Substitutions in a nanobody against a Rhipicephalus lipocalin

A lone arginine stands out in the target site, the only reliably charged side chain on a surface that also carries valines, histidines and a tyrosine. The site lies mostly on β-strands of a lipocalin from the tick Rhipicephalus, and the binder is a nanobody. Every structure and change in binding described here is computed, not measured.

Target sequence: MRHGVIVAIFFVIVAHTKLTEWLFPGIHVFSHRMRDFVNTREFIWVYKTSTTSPVHCKFDSMRFIQPLFIVFNRTVLYNGVRTSVALRGHFSTRNTNRMYTMHAGHTIGIESLFFKASDSSCAVIAVQPLADRATVYADLRVRNSAIRTGPTQMCTREFSRLSRRGGSILYSPNCSRELRNALL

Starting nanobody: QVQLQESGGGLVQAGGSLRLSCAKSGRTSGIFTMGWFRQAPGKEREFVAAIHLVFGLPNYADSVKGRFTILRDKGMNTAYLQMNSLEPEDTAVYYCAASTSTTYFSEEYAFWGQGTQVTVSS

The two are predicted to dock like this:
């Protein structure tokens, strides 16, 4: 026997496993970890959201991260005035694409990563506020280093699958200047 | 000039429910937080609940957690206080308040309503 046959069987098994990962990158949506997207010192902008929104220039900035949670500030402009809130996101160990957002010790919503670009430059995140569980919306979020070129074609396509109608573009090239001016 | 208009107060038996409303009007563009305070006879005014109008995030006094719910409308002009499981100790004049602070849940409330009486009978 037949060491060649055993080696061939192992090669086929290994090749099939790697081929599956490379041929079906969309399958990784369920295995993409929320922590992997939010673990950055860059601002993460909400480029577009699937709901109507009265705010613009919305971004998250990490304060610090631990294995099971992140602490971050969420900032927006509303009517030319800047306002921020400190949030904590607890990463689900069972559904690693999710984090439970918390404020002042209370869970306020669930954010679920549906798609992340391979370079983590953008992601599609579903948001479910617990105060209104019937109102689920999607965000197209983009790390600051990629904001000039915008989200990838894949991120845009996956966002379109989750968005229904309407929606709001929240980022414009003037956002950094407007946010800075609003600090006065 | 910001005006706060309260409604929904009244008399209710213990265990009952009431819903207070507060609408803001006037020059409201810098108003990010609306809340409720209450003052019982012989007591100091105390915080009850507040909501950040933009983020929709509530904060509650410990004495009302689980019984009261603060909400706002999508137009960000009205805050509601749903009060369930009312007790005689909840009897007070309830004041709507609004803040111009850019800090979340600032203690500084610049605008106040006239108050609405809530009376809980045993």
């Amino acid at each position: 026997m037949r060491h060649g046959v055993i080696v061939a069987i192992f090669f086929v098994i290994v090749a099939h496993t790697k081929l599956t990962e490379w041929l079906f990158p969309g399958i990784h949506v369920f295995s993409h970890r929320m922590r992997d997207f939010v673990n950055t010192r860059e601002f993460i902008w909400v480029y577009k959201t699937s709901t109507t929104s009265p705010v613009h220039c919305k971004f998250d900035s990490m304060r610090f991260i631990q294995p099971l949670f992140i602490v971050f500030n969420r900032t927006v402009l509303y009517n030319g005035v800047r306002t921020s809130v400190a949030l904590r996101g607890h990463f689900s160990t069972r559904n690693t694409n999710r984090m439970y957002t918390m404020h002042a010790g209370h869970t306020i919503g669930i954010e679920s990563l549906f798609f992340k670009a391979s370079d983590s430059s953008c992601a599609v995140i579903a948001v479910q506020p617990l105060a209104d569980r019937a109102t689920v919306y999607a965000d197209l979020r983009v790390r600051n280093s990629a904001i000039r070129t915008g989200p990838t074609q894949m991120c845009t396509r996956e966002f379109s699958r989750l968005s229904r109608r309407g929606g709001s573009i929240l980022y414009s090239p003037n956002c950094s200047r407007e946010l800075r001016n609003a600090l006065l | 000039q910001v005006q706060l208009q309260e409604s929904g107060g009244g008399l209710v038996q213990a265990g009952g429910s009431l819903r207070l409303s507060c609408a803001k009007s006037g020059r409201t563009s810098g108003i990010f937080t609306m809340g409720w305070f209450r003052q019982a006879p012989g007591k100091e005014r105390e915080f009850v609940a507040a909501i950040h109008l933009v983020f929709g995030l509530p904060n509650y006094a410990d004495s009302v957690k689980g019984r009261f719910t603060i909400l706002r409308d999508k137009g960000m002009n009205t805050a509601y206080l749903q009060m369930n499981s009312l007790e005689p100790e909840d009897t007070a004049v309830y004041y709507c308040a609004a803040s111009t602070s850019t800090t979340y849940f600032s203690e500084e409330y610049a605008f106040w309503g006239q108050g609405t009486q809530v009376t809980v009978s045993s």

Numbering runs sequentially along each chain and follows no antibody scheme. At the start, Phe32 in the binder's CDR1 loop and Val54 in CDR2 meet target Tyr78 and Thr83. His52, Phe55 and Leu57 extend the CDR2 footprint, while CDR3 reaches target His103. Each mutant is made from and compared with the current lead, initially this starting design.

1. V54W/F105W is predicted to destabilize the complex greatly. In the current lead, Val54 rests against target Tyr78 and Thr83, and Phe105 in CDR3 against target His103. The mutant has no reliable docked position, so its contacts are unknown. The bulky tryptophans may not fit, but neither substitution can be blamed alone.

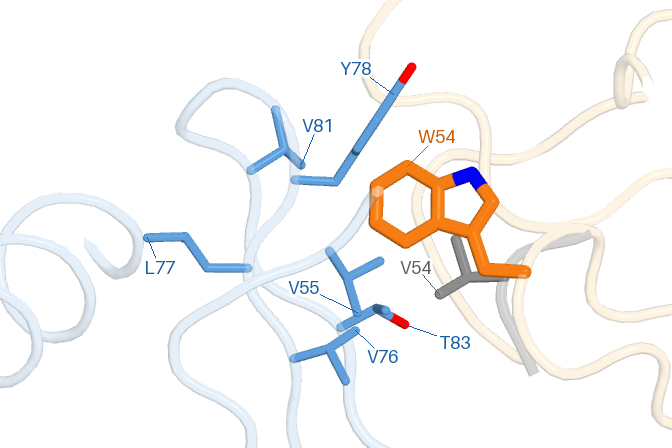
V54W is shown near target Tyr78 and Thr83, with the old side chain gray, the new one orange and target residues blue. Here and below, any dashes link polar atoms that lie close in one sampled model; the text follows the consensus of the predictions, so the two can differ.

2. Y104F leaves predicted affinity about the same. Binder Tyr104, in CDR3, touches target Val85 and His103 and hydrogen-bonds to the histidine. Phenylalanine lacks the hydroxyl and keeps only the packing against His103, which suggests that the bond contributes little. The current lead is unchanged.

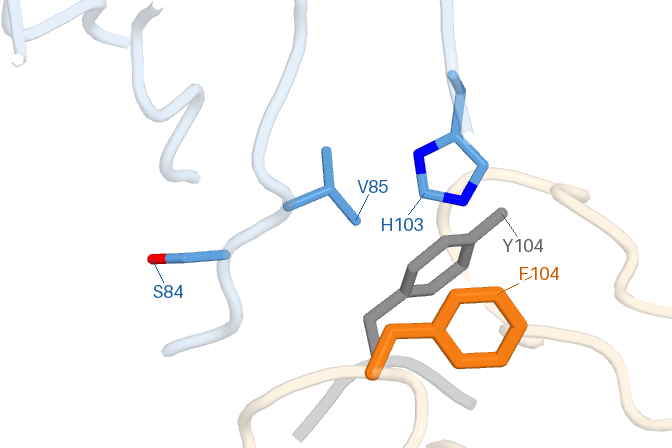
Y104F is shown beside target Val85 and His103.

3. F32Q/V54F is computed to be strongly unfavorable. Binder Phe32 covers target Tyr78, Val81 and Thr83, sharing part of that patch with Val54, and the mutant cannot be placed with confidence. Losing a nonpolar ring at 32, crowding position 54, or both could be responsible.

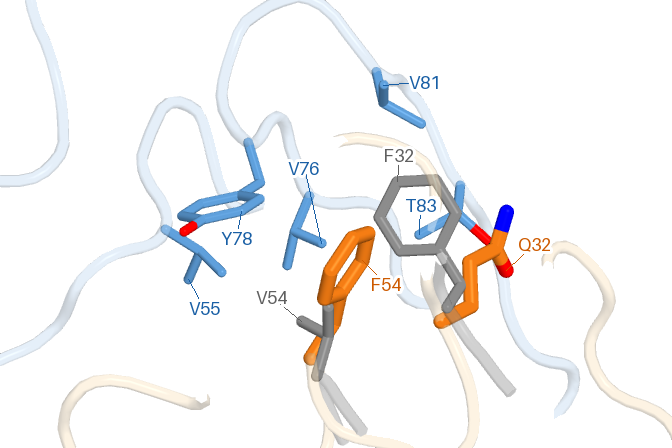
F32Q/V54F is drawn with target Tyr78, Val81 and Thr83.

4. For S29G, the predicted effect is neutral. Ser29 in the binder's CDR1 only grazes target Asn79, and the glycine brushes target Val81 instead. Binder framework residue Met76 also loses its contact with target Pro54. These peripheral contacts seem to matter little, and serine stays.

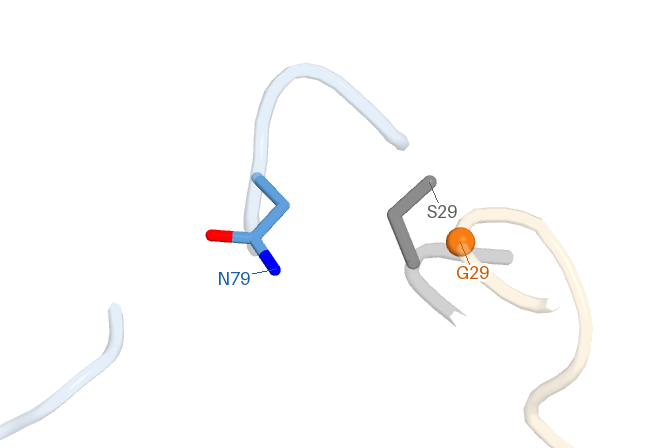
S29G is shown next to target Asn79.

5. With F55I, predicted affinity falls sharply. Binder Phe55 spreads over target Arg74, Val76, Thr83, Ser84 and Val85, whereas the mutant finds no dependable binding position. Isoleucine is also hydrophobic, so the likely loss is one of shape: a shorter, branched side chain cannot cover the strands as a flat ring does.

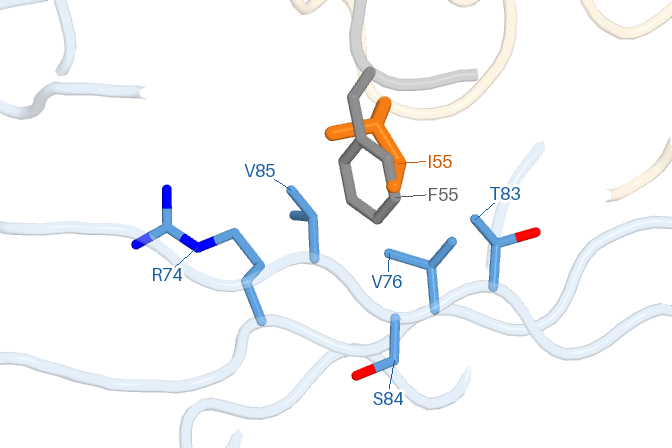
F55I is drawn among target Arg74, Val76, Thr83 and Val85.

6. L57P has a large negative predicted effect. Binder Leu57 sits against target Val85, His103 and Ile108, a mostly nonpolar cluster, and the mutant's placement is uncertain. Proline has less reach, lacks a backbone NH and restricts the chain, so it may both vacate this patch and distort CDR2.

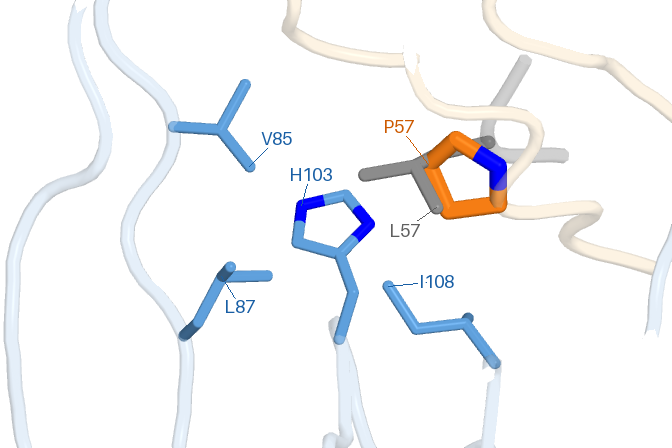
L57P is shown with target Val85, His103 and Ile108.

7. F32D is predicted to destabilize the complex. The binder loses the ring that lies on target Tyr78, Val81 and Thr83, and no trustworthy arrangement emerges for the mutant. Burying a carboxylate is probably costly here, because none of these target residues offers a compensating positive charge.

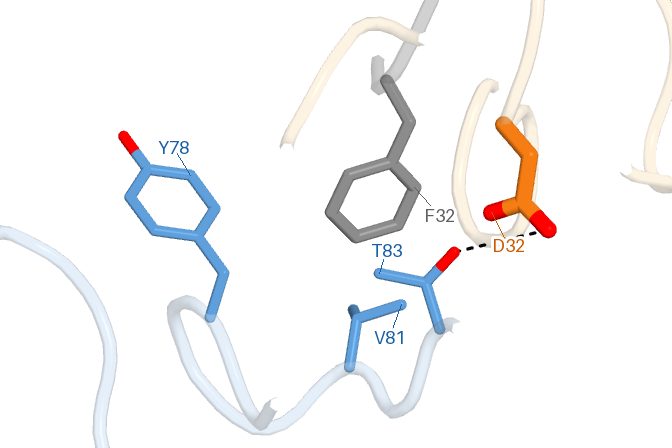
F32D is drawn beside target Tyr78, Val81 and Thr83.

8. V54A is computed to be favorable and becomes the current lead. Alanine keeps valine's contact with target Tyr78 but no longer packs against Thr83, and the nanobody shifts. The backbone of binder Ser29 gains a hydrogen bond to target Asn79, and binder Leu53 meets Tyr78. In exchange, binder Phe32 leaves Thr83, His52 loses its hydrogen bond to that threonine, and Met76 leaves Tyr78. The benefit may come from the repositioning as a whole.

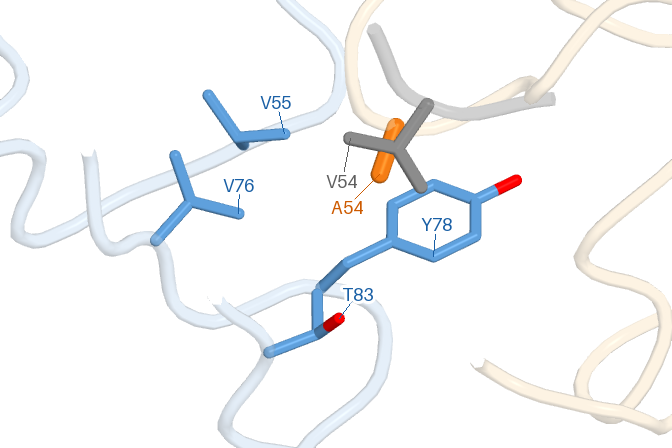
V54A is shown near target Tyr78 and Thr83.

9. S29N makes no appreciable difference to predicted affinity. Serine and asparagine at this binder position both hydrogen-bond to target Asn79 through the backbone, which plausibly explains why the side chain matters so little. The substitution is not kept.

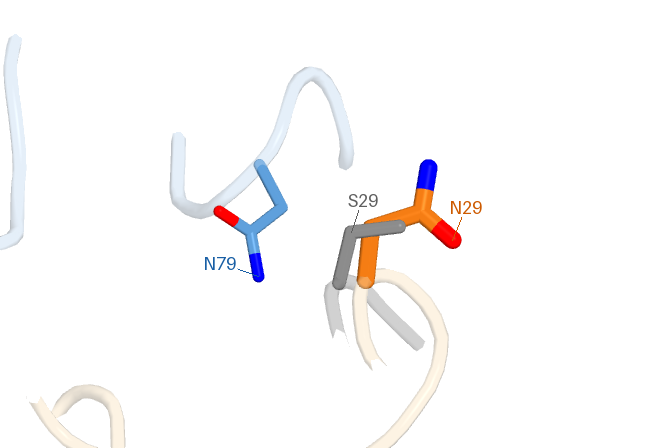
S29N is drawn next to target Asn79.

10. With L57Y/S101R, predicted affinity rises, and both substitutions join V54A in the current lead. Where binder Leu57 touches target His103 and Ile108, tyrosine also reaches Val85 and Leu87 and hydrogen-bonds to Arg74. The nanobody shifts again: its Phe32 and His52 regain target Thr83, while Ser29 loses its bond to Asn79, and Leu53 and Ala54 come off Tyr78. Binder position 101, in CDR3, makes no lasting target contact before or after. Tyrosine is therefore the likelier contributor, although this mutant does not separate the two.

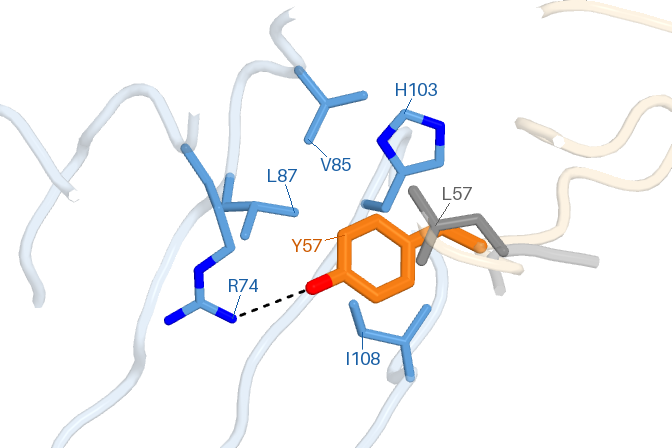
L57Y is shown among target Arg74, Val85, Leu87, His103 and Ile108.

11. F55T/N59T is predicted to destabilize the complex severely. Binder Phe55 spans the target from Arg74 to Val76 and from Thr83 to Val85. Asn59, also in CDR2, touches target Ala104 and His106 and hydrogen-bonds to the latter. The mutant has no reliable placement. The outcome echoes F55I, but losing the asparagine may add its own cost.

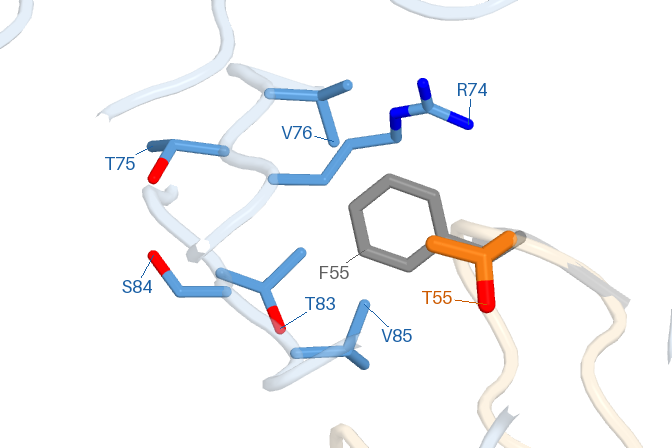
F55T is laid onto the earlier design's pose, beside target Arg74, Val76, Thr83 and Val85.

12. Y57W is computed to be highly unfavorable. Tryptophan still covers target Val85, Leu87, His103 and Ile108, but the hydrogen bond to Arg74 disappears and the nanobody moves. Binder His52 loses target Thr83 and Val85, while binder Leu53 and Ala54 gain Tyr78 and Pro58 gains Ala131. The larger ring may push CDR2 out of position at a cost the new contacts do not repay.

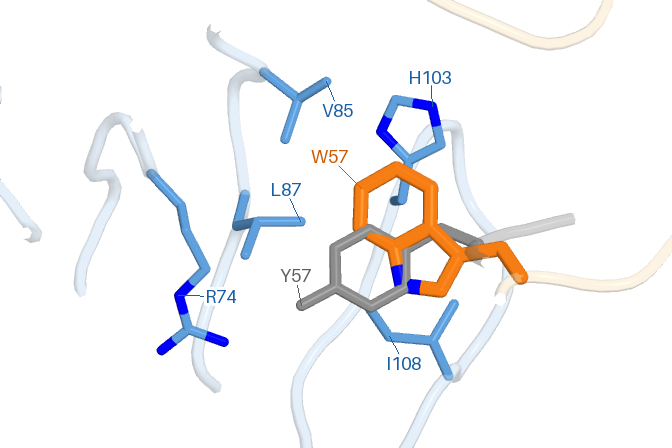
Y57W is drawn with target Arg74, Val85, Leu87, His103 and Ile108.

13. A54V has a positive predicted effect and is carried forward, leaving the current lead with L57Y/S101R. Binder Ala54 only skims target Val55, Val76 and Thr83, whereas valine packs against Tyr78 and Thr83. This reverses mutant 8, so the preference depends on context. Presumably the shift that accompanies L57Y/S101R leaves a gap that valine fills.

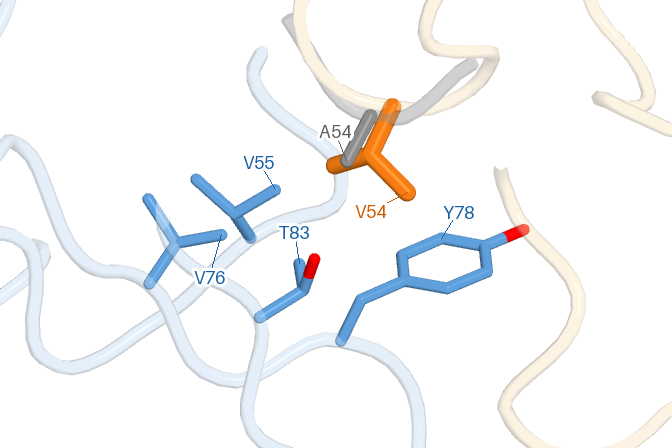
A54V is shown near target Val55, Val76, Tyr78 and Thr83.

14. With Y57R, predicted affinity falls steeply. Binder Tyr57 combines packing around target Val85 and Leu87 with its bond to Arg74, and the mutant cannot be docked convincingly. A flexible, positive side chain probably suits neither the nonpolar patch nor the like charge of the target's arginine.

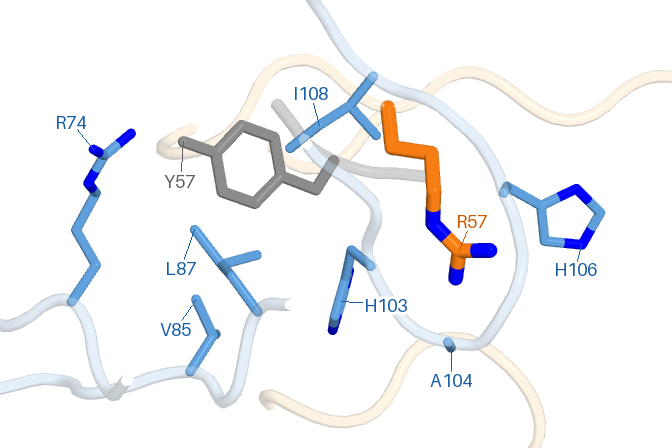
Y57R is drawn among target Arg74, Val85, Leu87, His103 and Ile108.

15. Y104G is computed to be roughly neutral and is not kept. By now binder Tyr104 only brushes target Ala104, and glycine makes no persistent contact. That the whole ring can go suggests, in line with Y104F, that this CDR3 position carries little of the interface.

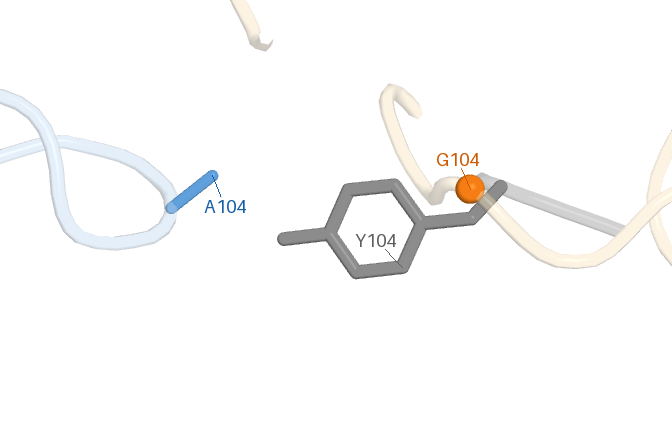
Y104G is shown beside target Ala104.

16. For F32A/Y57F, the predicted effect is negative. Binder Ala32 gives up the packing on target Tyr78 and Val81 and scarcely reaches Thr83. Binder Phe57 preserves tyrosine's packing but has no hydroxyl to bond with target Arg74. Either loss could matter, so the value of the hydroxyl alone remains unsettled.

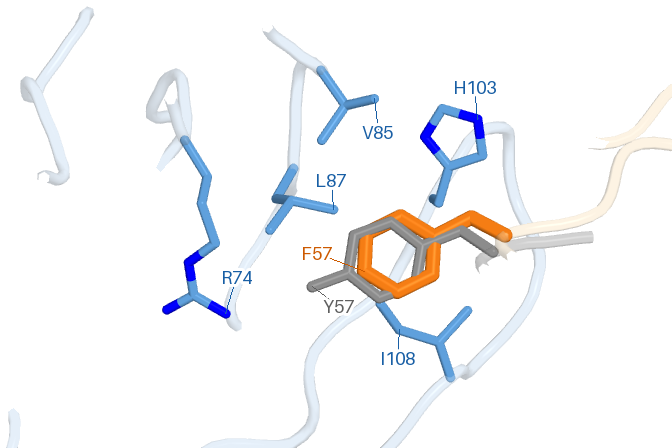
Y57F is drawn with target Arg74, Val85, Leu87, His103 and Ile108.

17. F32W is computed to be unfavorable. Tryptophan meets target Tyr78, Val81 and Thr83 just as binder Phe32 does, so the contacts do not explain the result. The larger ring may simply fit less comfortably.

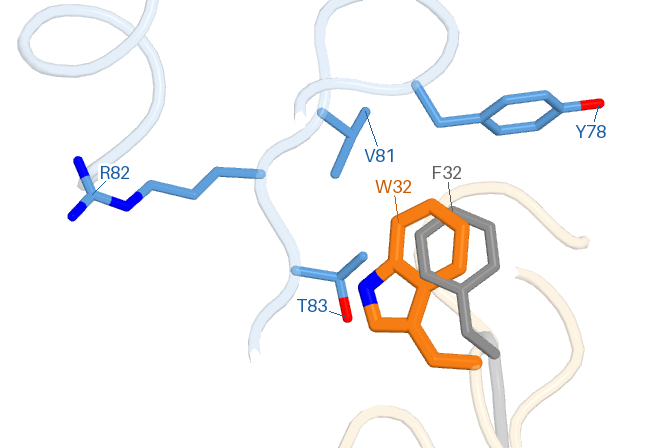
F32W is shown beside target Tyr78, Val81 and Thr83.

18. Y57I is predicted to destabilize the complex. Isoleucine retains target Val85, His103 and Ile108 but loses Leu87 and the bond to Arg74. Elsewhere, binder Lys65 gains a hydrogen bond to target His106 as the backbone of binder Tyr60 loses one. Binder His52 and Asn59 also come off target Val85 and Ala104, respectively. Isoleucine appears too short to do tyrosine's job.

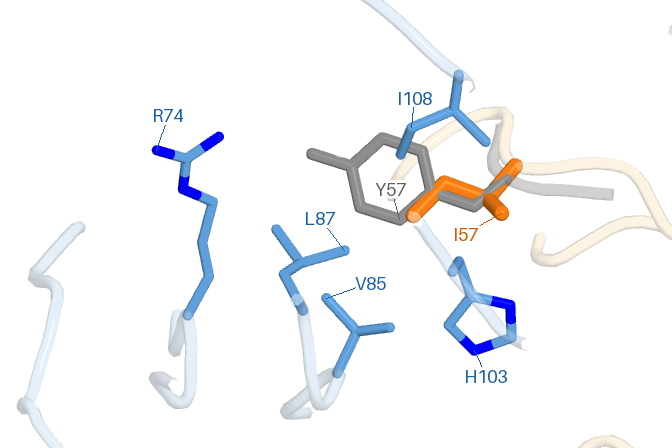
Y57I is drawn among target Arg74, Val85, Leu87, His103 and Ile108.

The best design overall is mutant 13, which differs from the start by L57Y/S101R. Its predicted affinity is far higher than the starting nanobody's, and its interface is modelled with confidence.

Final nanobody: QVQLQESGGGLVQAGGSLRLSCAKSGRTSGIFTMGWFRQAPGKEREFVAAIHLVFGYPNYADSVKGRFTILRDKGMNTAYLQMNSLEPEDTAVYYCAASTRTTYFSEEYAFWGQGTQVTVSS

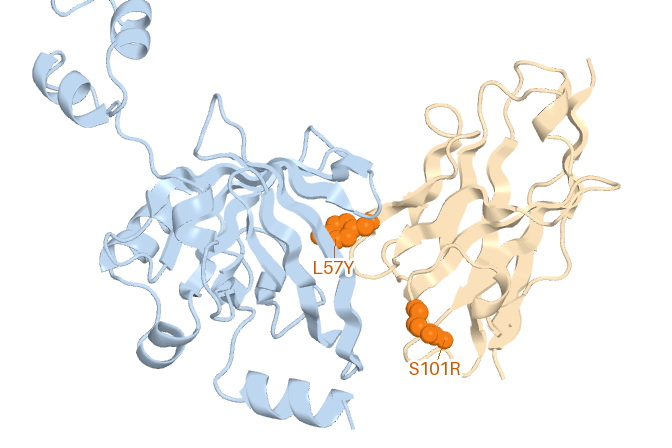
The whole final complex is shown with the target pale blue, the binder pale orange and the side chains that differ from the start as orange spheres.

The predictions favor a binder that covers the target's strands with CDR2, supported by CDR1. They prefer phenylalanine at binder position 32, against target Tyr78, Val81 and Thr83, and at 55, across the strands bearing Arg74 and Val85. At 57 they favor tyrosine, whose ring covers the patch around target Leu87 and Ile108 while its hydroxyl can reach Arg74. Position 54 calls for a small nonpolar side chain, with valine preferred once L57Y/S101R is present.

Around this core, the modelled interface has hydrogen bonds from binder His52 to target Thr83, from the binder's Pro58 backbone to target His103, and from binder Asn59 and the Tyr60 backbone to target His106, though none is tested alone. Binder positions 29 and 104 tolerate the substitutions tried. The predictions argue against aspartate or tryptophan at 32, against removing the ring at 55, and against proline, arginine, isoleucine or tryptophan at 57. Large rings at 54 are also suspect, although they appear only in double mutants.